# Recognition of the Fibrobacter HicA toxin by a minibinder

The target was HicA, the toxin of a Fibrobacter toxin-antitoxin pair: MFYFSKNREINDFCNELVNSHLWEYSRRGKHISIKRTIKETTLNLTVPTTPSDPDAALRFRNKYRRLIRQYLIDNNIISA

The starting binder had 87 residues: SEEEEETDLKFILKMVLMQFGDGDNKKKKELIKQVVKIIMNPKLSKEEKEKALLSDKNKERIKAALGEDNEDKVKEFEEILIKILNQ

The predicted pose of the binder on its target:
């Protein structure tokens, strides 16, 4: 289990991705990310480590969904 | 490698299912397992794989995983499976 975020919901979600889906923990200085490489594409999502707002987890999950949706569109798996 | 291909296919299927809503996680896992078996079966021709993916048996798996009987959503998912097969 890795430390990603002070926000428990974000931390649990990121650990689920790493443990279940072959996402990888990545750190560059103060910035923590999750990454997943599929063929020629690297999906990257910066993790908010110390979010102060009550909607941080929802916004992070929405960023994840948008990243995934864009990947599927770019690869002609779904339509825009 | 075959193991990498399987892992990537499972990930893609999970991402697609996420676009269709929450559904039933256990039934989503079963659907993914069966779709992966069909797509990666070296003994099946592309036509045989298409027939298996569009079969009544697999349609029931899709309905179970999505958690609803909406024919339009089921048909949309079937079309996506064919796109994935043809990748």
């Amino acid at each position: 289990m890795f430390y990603f975020s002070k926000n428990r919901e974000i931390n649990d979600f990121c650990n689920e991705l790493v443990n279940s889906h072959l996402w990888e923990y990545s750190r560059r200085g103060k910035h923590i990310s999750i990454k997943r490489t599929i063929k020629e594409t690297t999906l990257n999502l910066t993790v908010p480590t110390t979010p102060s707002d009550p909607d941080a987890a929802l916004r992070f999950r929405n960023k994840y969904r948008r990243l995934i949706r864009q990947y599927l569109i770019d690869n002609n798996i779904i339509s825009a | 490698s075959e193991e990498e291909e399987e892992t990537d296919l499972k990930f893609i299927l999970k991402m697609v299912l996420m676009q269709f809503g929450d559904g039933d996680n256990k039934k989503k896992k079963e659907l993914i397992k069966q779709v992966v078996k069909i797509i990666m079966n070296p003994k099946l021709s592309k036509e045989e794989k298409e027939k298996a993916l569009l079969s009544d048996k697999n349609k029931e798996r899709i309905k179970a995983a999505l958690g609803e009987d909406n024919e339009d959503k089921v048909k949309e998912f079937e079309e996506i499976l064919i796109k994935i097969l043809n990748q």

The site combined a helical face of the target (Y64, I68, Y71, L72), strand residues (R36, I38, L43) and loops, including the tail from N76 to S79. Binder helix 1 lay across it, with D8 and F11 at the strands and M15, V16, M18 and Q19 on the helical face. From binder helix 5, I80 and I84 met target I78 and I77, respectively.

All structures and effects described here were computed, not measured. Each variant was compared with the parent sequence, meaning the best design up to that point.

## Helix 1 at the target's strands

Following D8->E, predicted binding was reduced. Binder D8 had formed a salt bridge with target R36 and rested against I38. Glutamate kept only the I38 contact, and binder F11 lost touch with target L43. Since the charge was unchanged, the extra methylene probably placed the carboxylate poorly for the arginine.

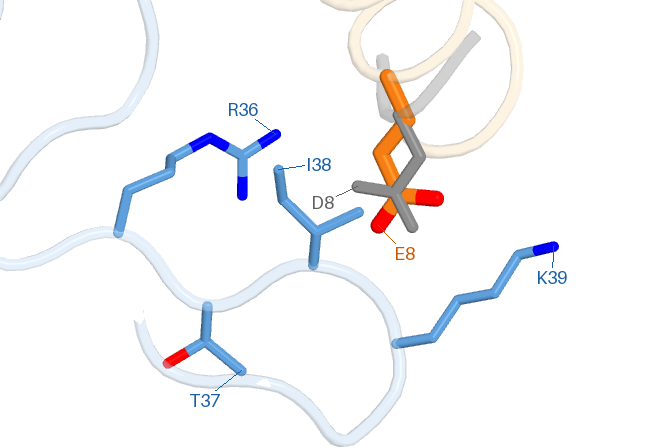
D8->E beside target R36, I38 and K39, with the old side chain gray, the new one orange and target residues blue. Dashes in these pictures mark polar contacts in a single prediction; the text follows the consensus of the predictions, so the two can differ.

Relative to the parent sequence, D8->Y + I12->V + M15->K made the modelled interaction much weaker. Y8 lay against target I38 and K39 but offered R36 no charge, while V12 settled on target I77. K15 gained a hydrogen bond to target Y64 and kept I68, but gave up methionine's contact with L72. Binder F11 and M18 also shed hydrophobic contacts, so the damage could not be assigned to one replacement.

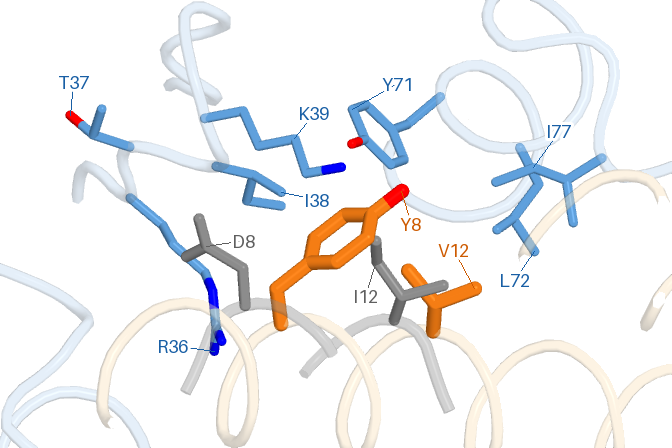
D8->Y and I12->V near target R36, I38, K39 and I77.

In the F11->R + I12->M + K14->R variant, the predicted interaction was greatly weakened, and no reliable bound arrangement emerged. Binder F11 had nestled among target W23, R36, I38 and L43, whereas positions 12 and 14 had contributed little. A positive charge in that largely nonpolar pocket, beside another arginine, was the likeliest cause.

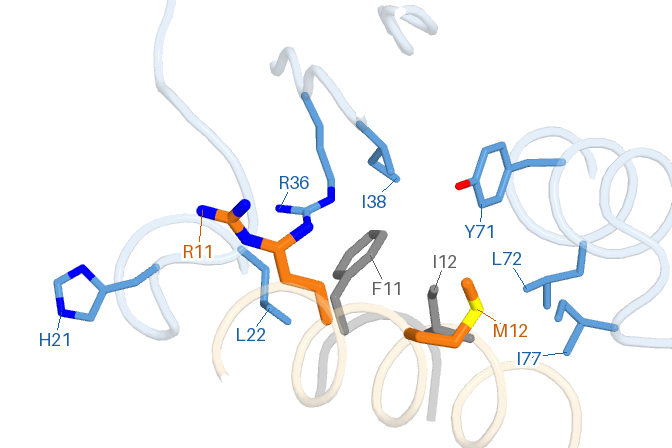
F11->R and I12->M near target L22, R36, I38 and I77.

Swapped into the parent sequence, D8->N + I80->L + K83->A severely impaired computed binding and left the binder's position uncertain. Asparagine removed the charge that paired with target R36, leucine reshaped the side chain resting on target I78, and alanine shortened one that had only grazed the tail. Their separate effects were unresolved.

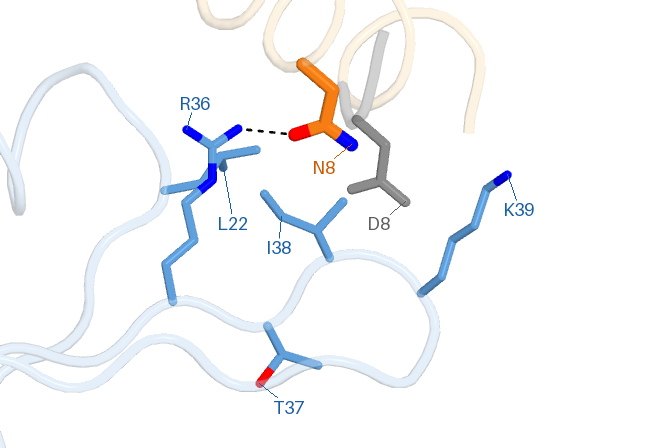
D8->N beside target R36, I38 and K39.

## The binder's C-terminal region and flanking contacts

The predicted effect of I80->V + K83->E + Q87->N was strongly unfavorable, with no dependable model of the complex. Binder K83 and Q87 had only skimmed the target around N76. Reversing the charge at 83 may have mattered, since glutamate cannot donate hydrogen bonds to backbone carbonyls, but the other two replacements were not excluded.

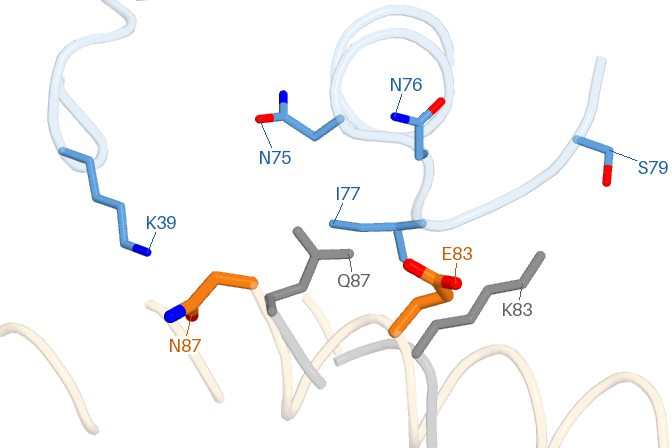
Q87->N and K83->E near target N75, N76, I77 and S79.

Following K83->R, predicted binding was enhanced, and this variant became the parent sequence. Where lysine had merely brushed the target's tail, arginine formed a hydrogen bond to the backbone of I77. Its greater reach and several donor groups probably suited a loop with exposed carbonyls.

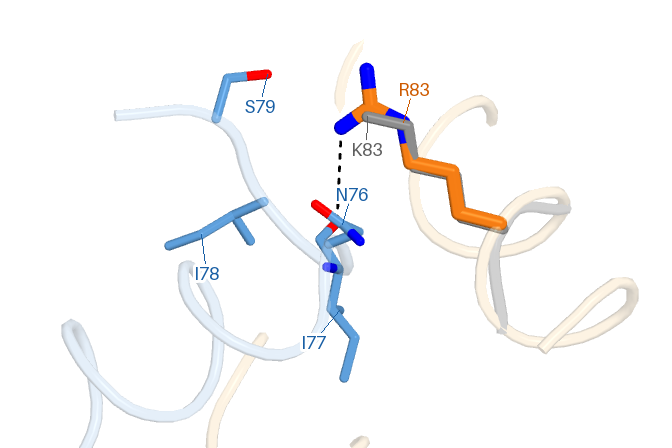
K83->R beside target N76, I77, I78 and S79.

Relative to the new parent sequence, D8->E + K14->S + M18->I made the computed interaction weaker. The salt bridge to target R36 disappeared again, and serine lost the contact that K14 now made with target H21. Methionine at 18 had spanned target Y64, R65 and I68, but the shorter, branched isoleucine reached only Y64. Binder R83 meanwhile switched its hydrogen bond to target S79.

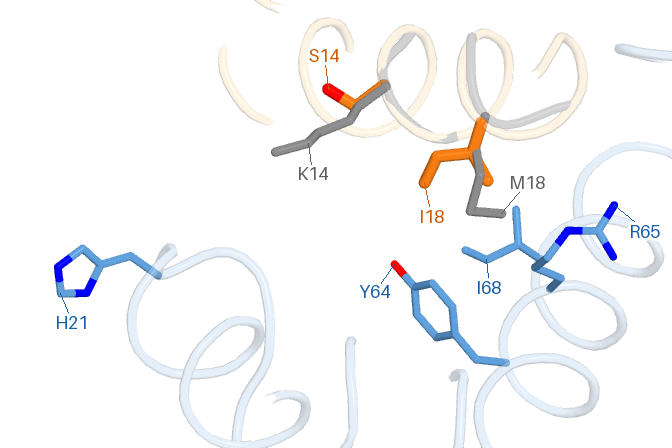
M18->I and K14->S near target H21, Y64, R65 and I68.

In the T7->S + V74->I + Q87->Y variant, the predicted interaction was strengthened, and all three replacements were carried forward. Binder Q87 had scarcely met the target. Tyrosine lay against target K39, N75 and I77, hydrogen bonded to Y71 and N75, and bonded through its backbone to K39. Binder Q19 also gained a hydrogen bond to target R69, and R83 bonded to S79 in place of I77. Because S7 loosened a contact with target L22 and position 74 stayed outside the interface, the tyrosine's ring and hydroxyl were the probable, though untested, source of the gain.

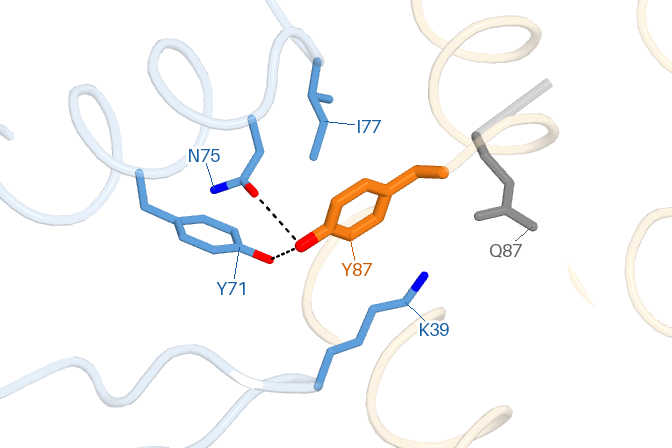
Q87->Y among target K39, Y71, N75 and I77.

## The pocket around binder position 11

Swapped into the parent sequence, D8->E + F11->E + I12->V greatly impaired modelled binding. E11 touched target L22 and hydrogen bonded to W23, but abandoned the ring's contacts with R36, I38 and L43. E8 lost the salt bridge, and V12 withdrew from target I38 and nearly from I77. Extra contacts by binder M15 apparently could not make up for so much lost nonpolar surface.

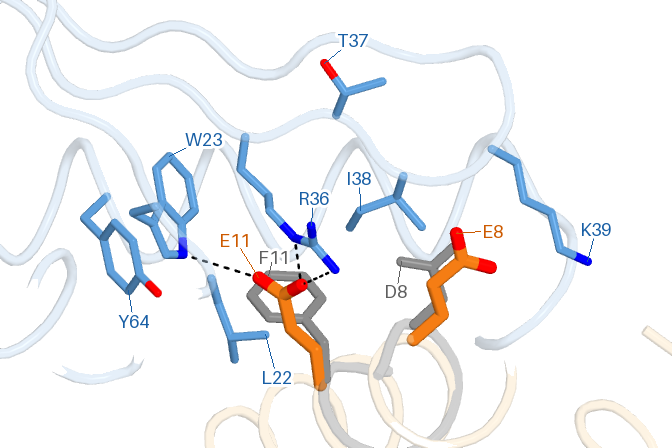
F11->E and D8->E near target L22, W23, R36 and I38.

The predicted effect of S7->G + D8->E + F11->Y was roughly neutral, and the parent sequence was retained. Glycine removed a marginal contact, and E8 once more lacked the salt bridge. Y11, however, kept a ring against target W23 and I38, reached H21, and hydrogen bonded to W23 and Y64. These gains, with new contacts from binder M15 to target Y71 and L72, may have offset the cost at position 8.

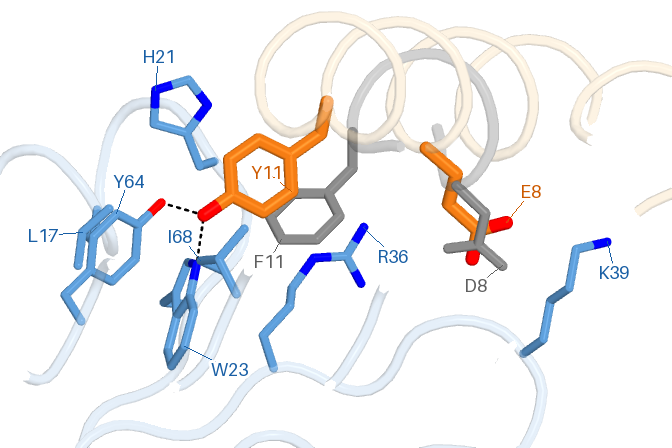
F11->Y and D8->E near target H21, W23, R36 and Y64.

## The target's helical face and tail

Following M18->W + Q19->W + R83->F, predicted binding was sharply reduced, and the binder could not be placed with confidence. Binder M18 had rested on target Y64 and I68, while Q19 and R83 had hydrogen bonded to target R69 and S79. Rigid aromatic groups may have crowded these surfaces while displacing both polar links.

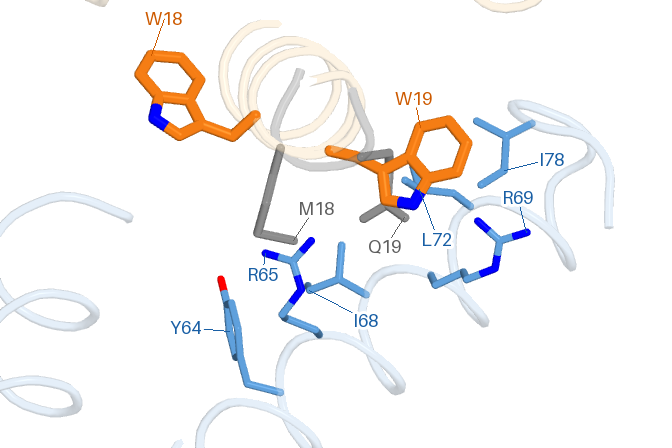
Q19->W and M18->W near target Y64, I68, R69 and L72, with the variant laid onto the parent sequence's pose.

Relative to the parent sequence, F11->Y + I12->L + R83->F made the computed interaction far weaker, with no credible docking. Tyrosine at 11 had been tolerated in another combination, which cast suspicion on the other replacements. Leucine altered the shape fitted against target I38 and I77, and the phenylalanine side chain could not hydrogen bond to target S79.

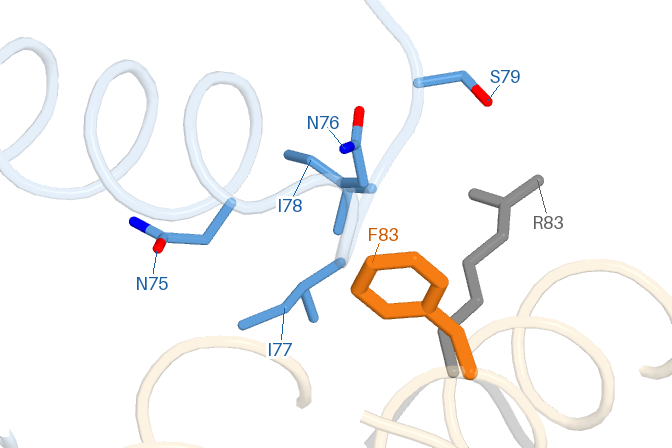
R83->F near target N76, I77 and S79, with the variant superimposed on the parent sequence's pose.

In the I12->K + M15->V + Y87->F variant, the predicted interaction was greatly weakened, and no trustworthy complex resulted. Lysine brought charge to a position between target I38 and I77, valine shortened the reach toward I68, and phenylalanine lacked the hydroxyl available to target Y71 and N75. Any of these could have contributed.

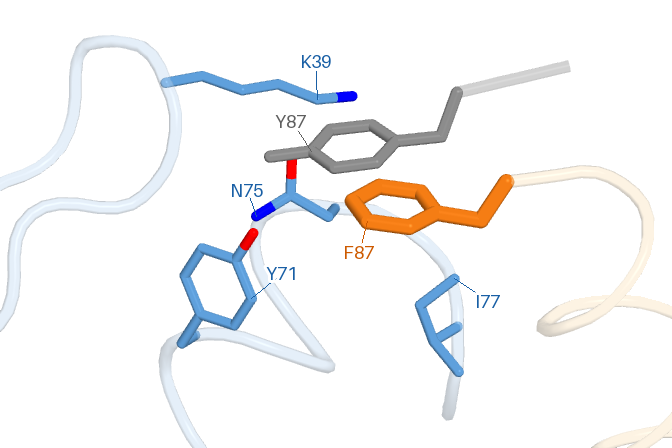
Y87->F among target K39, Y71, N75 and I77.

Swapped into the parent sequence, M15->Q + D22->E + I80->A boosted predicted binding, and all three replacements were kept. Q15 lay on target I68 as methionine had, and binder position 22 made no lasting contact. Alanine gave up I80's contact with target I78, which binder V16 and Q19 now touched, while F11 gained target I68. Binder M18 lost I68, and Y87 lost its bond to target N75. The smaller residue at 80 may have let the tail settle against helix 1, but the contacts did not clearly explain the gain.

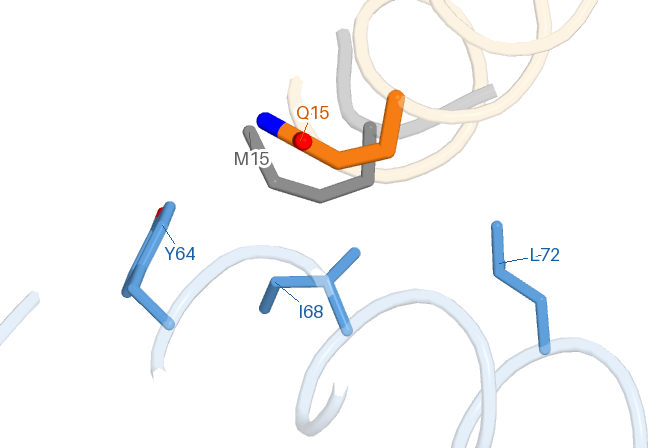
M15->Q beside target Y64, I68 and L72.

## The middle of helix 1

The modelled effect of V16->I was unfavorable. Binder V16 had fitted against target L72 and I78, and isoleucine kept both while adding I77. However, binder Q19 lost its contacts with L72 and I78, and R83 lost its bond to target S79. One extra carbon seemed enough to disturb the neighbors in a snug space.

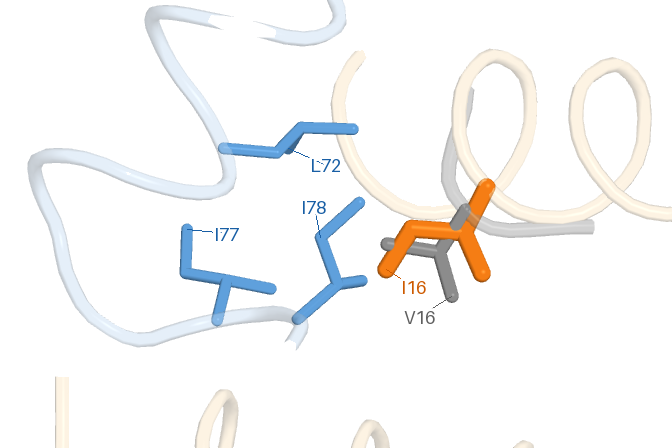
V16->I among target L72, I77 and I78.

Following F11->W + Q15->W + R83->T, predicted binding was reduced. Both tryptophans extended their predecessors' contacts, W11 to target Y71 and W15 to Y64 and R65. The short T83 retained target I77 but lost N76 and the bond to S79, and binder Y87 slipped off I77. The loosened hold on the tail may have outweighed the added aromatic surface.

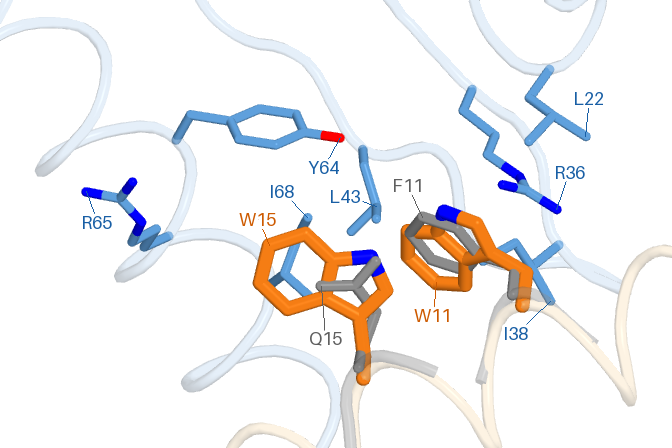
F11->W and Q15->W near target R36, I38, Y64, R65 and I68.

Relative to the parent sequence, V16->W made the computed interaction much weaker. Tryptophan touched target I78 but lost L72. Binder Y87 regained its bond to target N75, yet Q19 and R83 suffered the same losses as with isoleucine, again suggesting too little room at position 16.

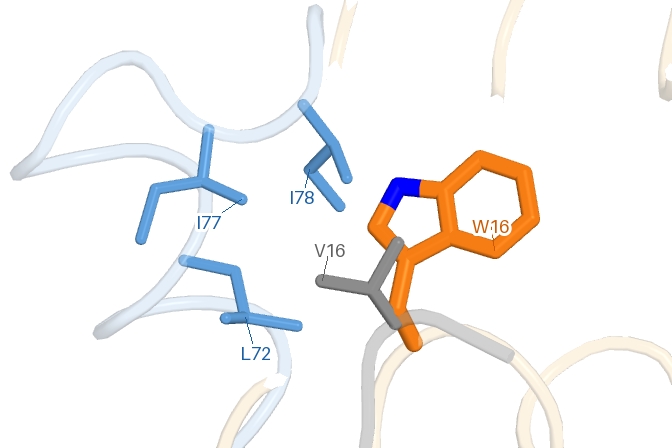
V16->W among target L72, I77 and I78.

In the Q15->I + V16->Y + R83->F variant, the predicted interaction was severely weakened, and the binding mode was left undetermined. The variant put a branched side chain at the contact with target I68, enlarged position 16 and removed the donor to target S79. The last two changes echoed earlier setbacks, though none was isolated here.

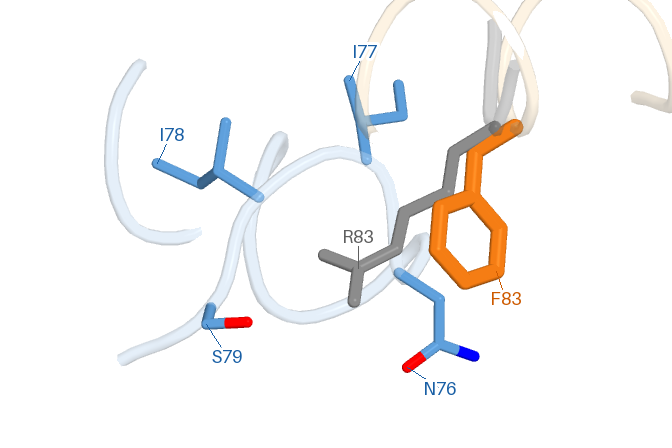
R83->F near target N76, I77, I78 and S79, with the variant overlaid on the parent sequence's pose.

## What the target asked of a binder

The best design carried T7->S + M15->Q + D22->E + V74->I + I80->A + K83->R + Q87->Y. It was predicted to bind far better than the starting binder, with a confidently modelled interface.

Its sequence was: SEEEEESDLKFILKQVLMQFGEGDNKKKKELIKQVVKIIMNPKLSKEEKEKALLSDKNKERIKAALGEDNEDKIKEFEEALIRILNY

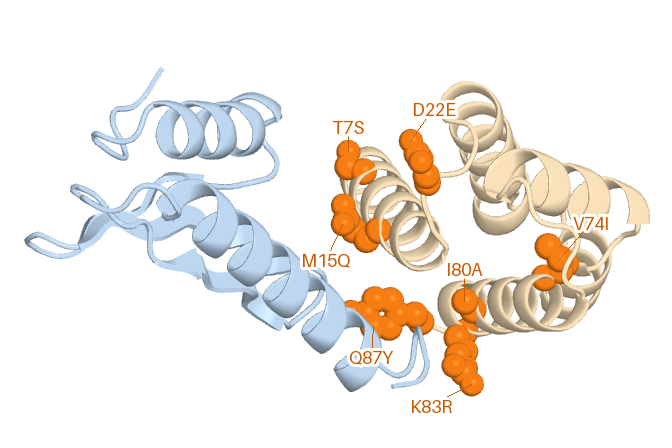
The final complex, with the target pale blue, the binder pale orange and side chains differing from the start as orange spheres.

Along binder helix 1, the predictions favored aspartate at 8 to pair with target R36, an aromatic ring at 11 against I38, and isoleucine at 12 against I77. They favored the compact valine at 16 beside target L72 and I78, with glutamines at 15 and 19 meeting I68 and R69, respectively.

At the binder's C-terminal end, they favored arginine at 83 as a hydrogen bond donor to the target's tail, with I84 resting on target I77 and tyrosine at 87 supplying both packing and a bond to target Y71. Alanine at 80, Q15 and Y87 were supported only in combination with other replacements.

The predictions argued most directly against enlarging position 16 or lengthening the acid at 8. Variants with a charge at 11, or without a long donor at 83, also fared poorly, though always alongside other changes. Added bulk tended to disappoint when existing polar links were lost with it.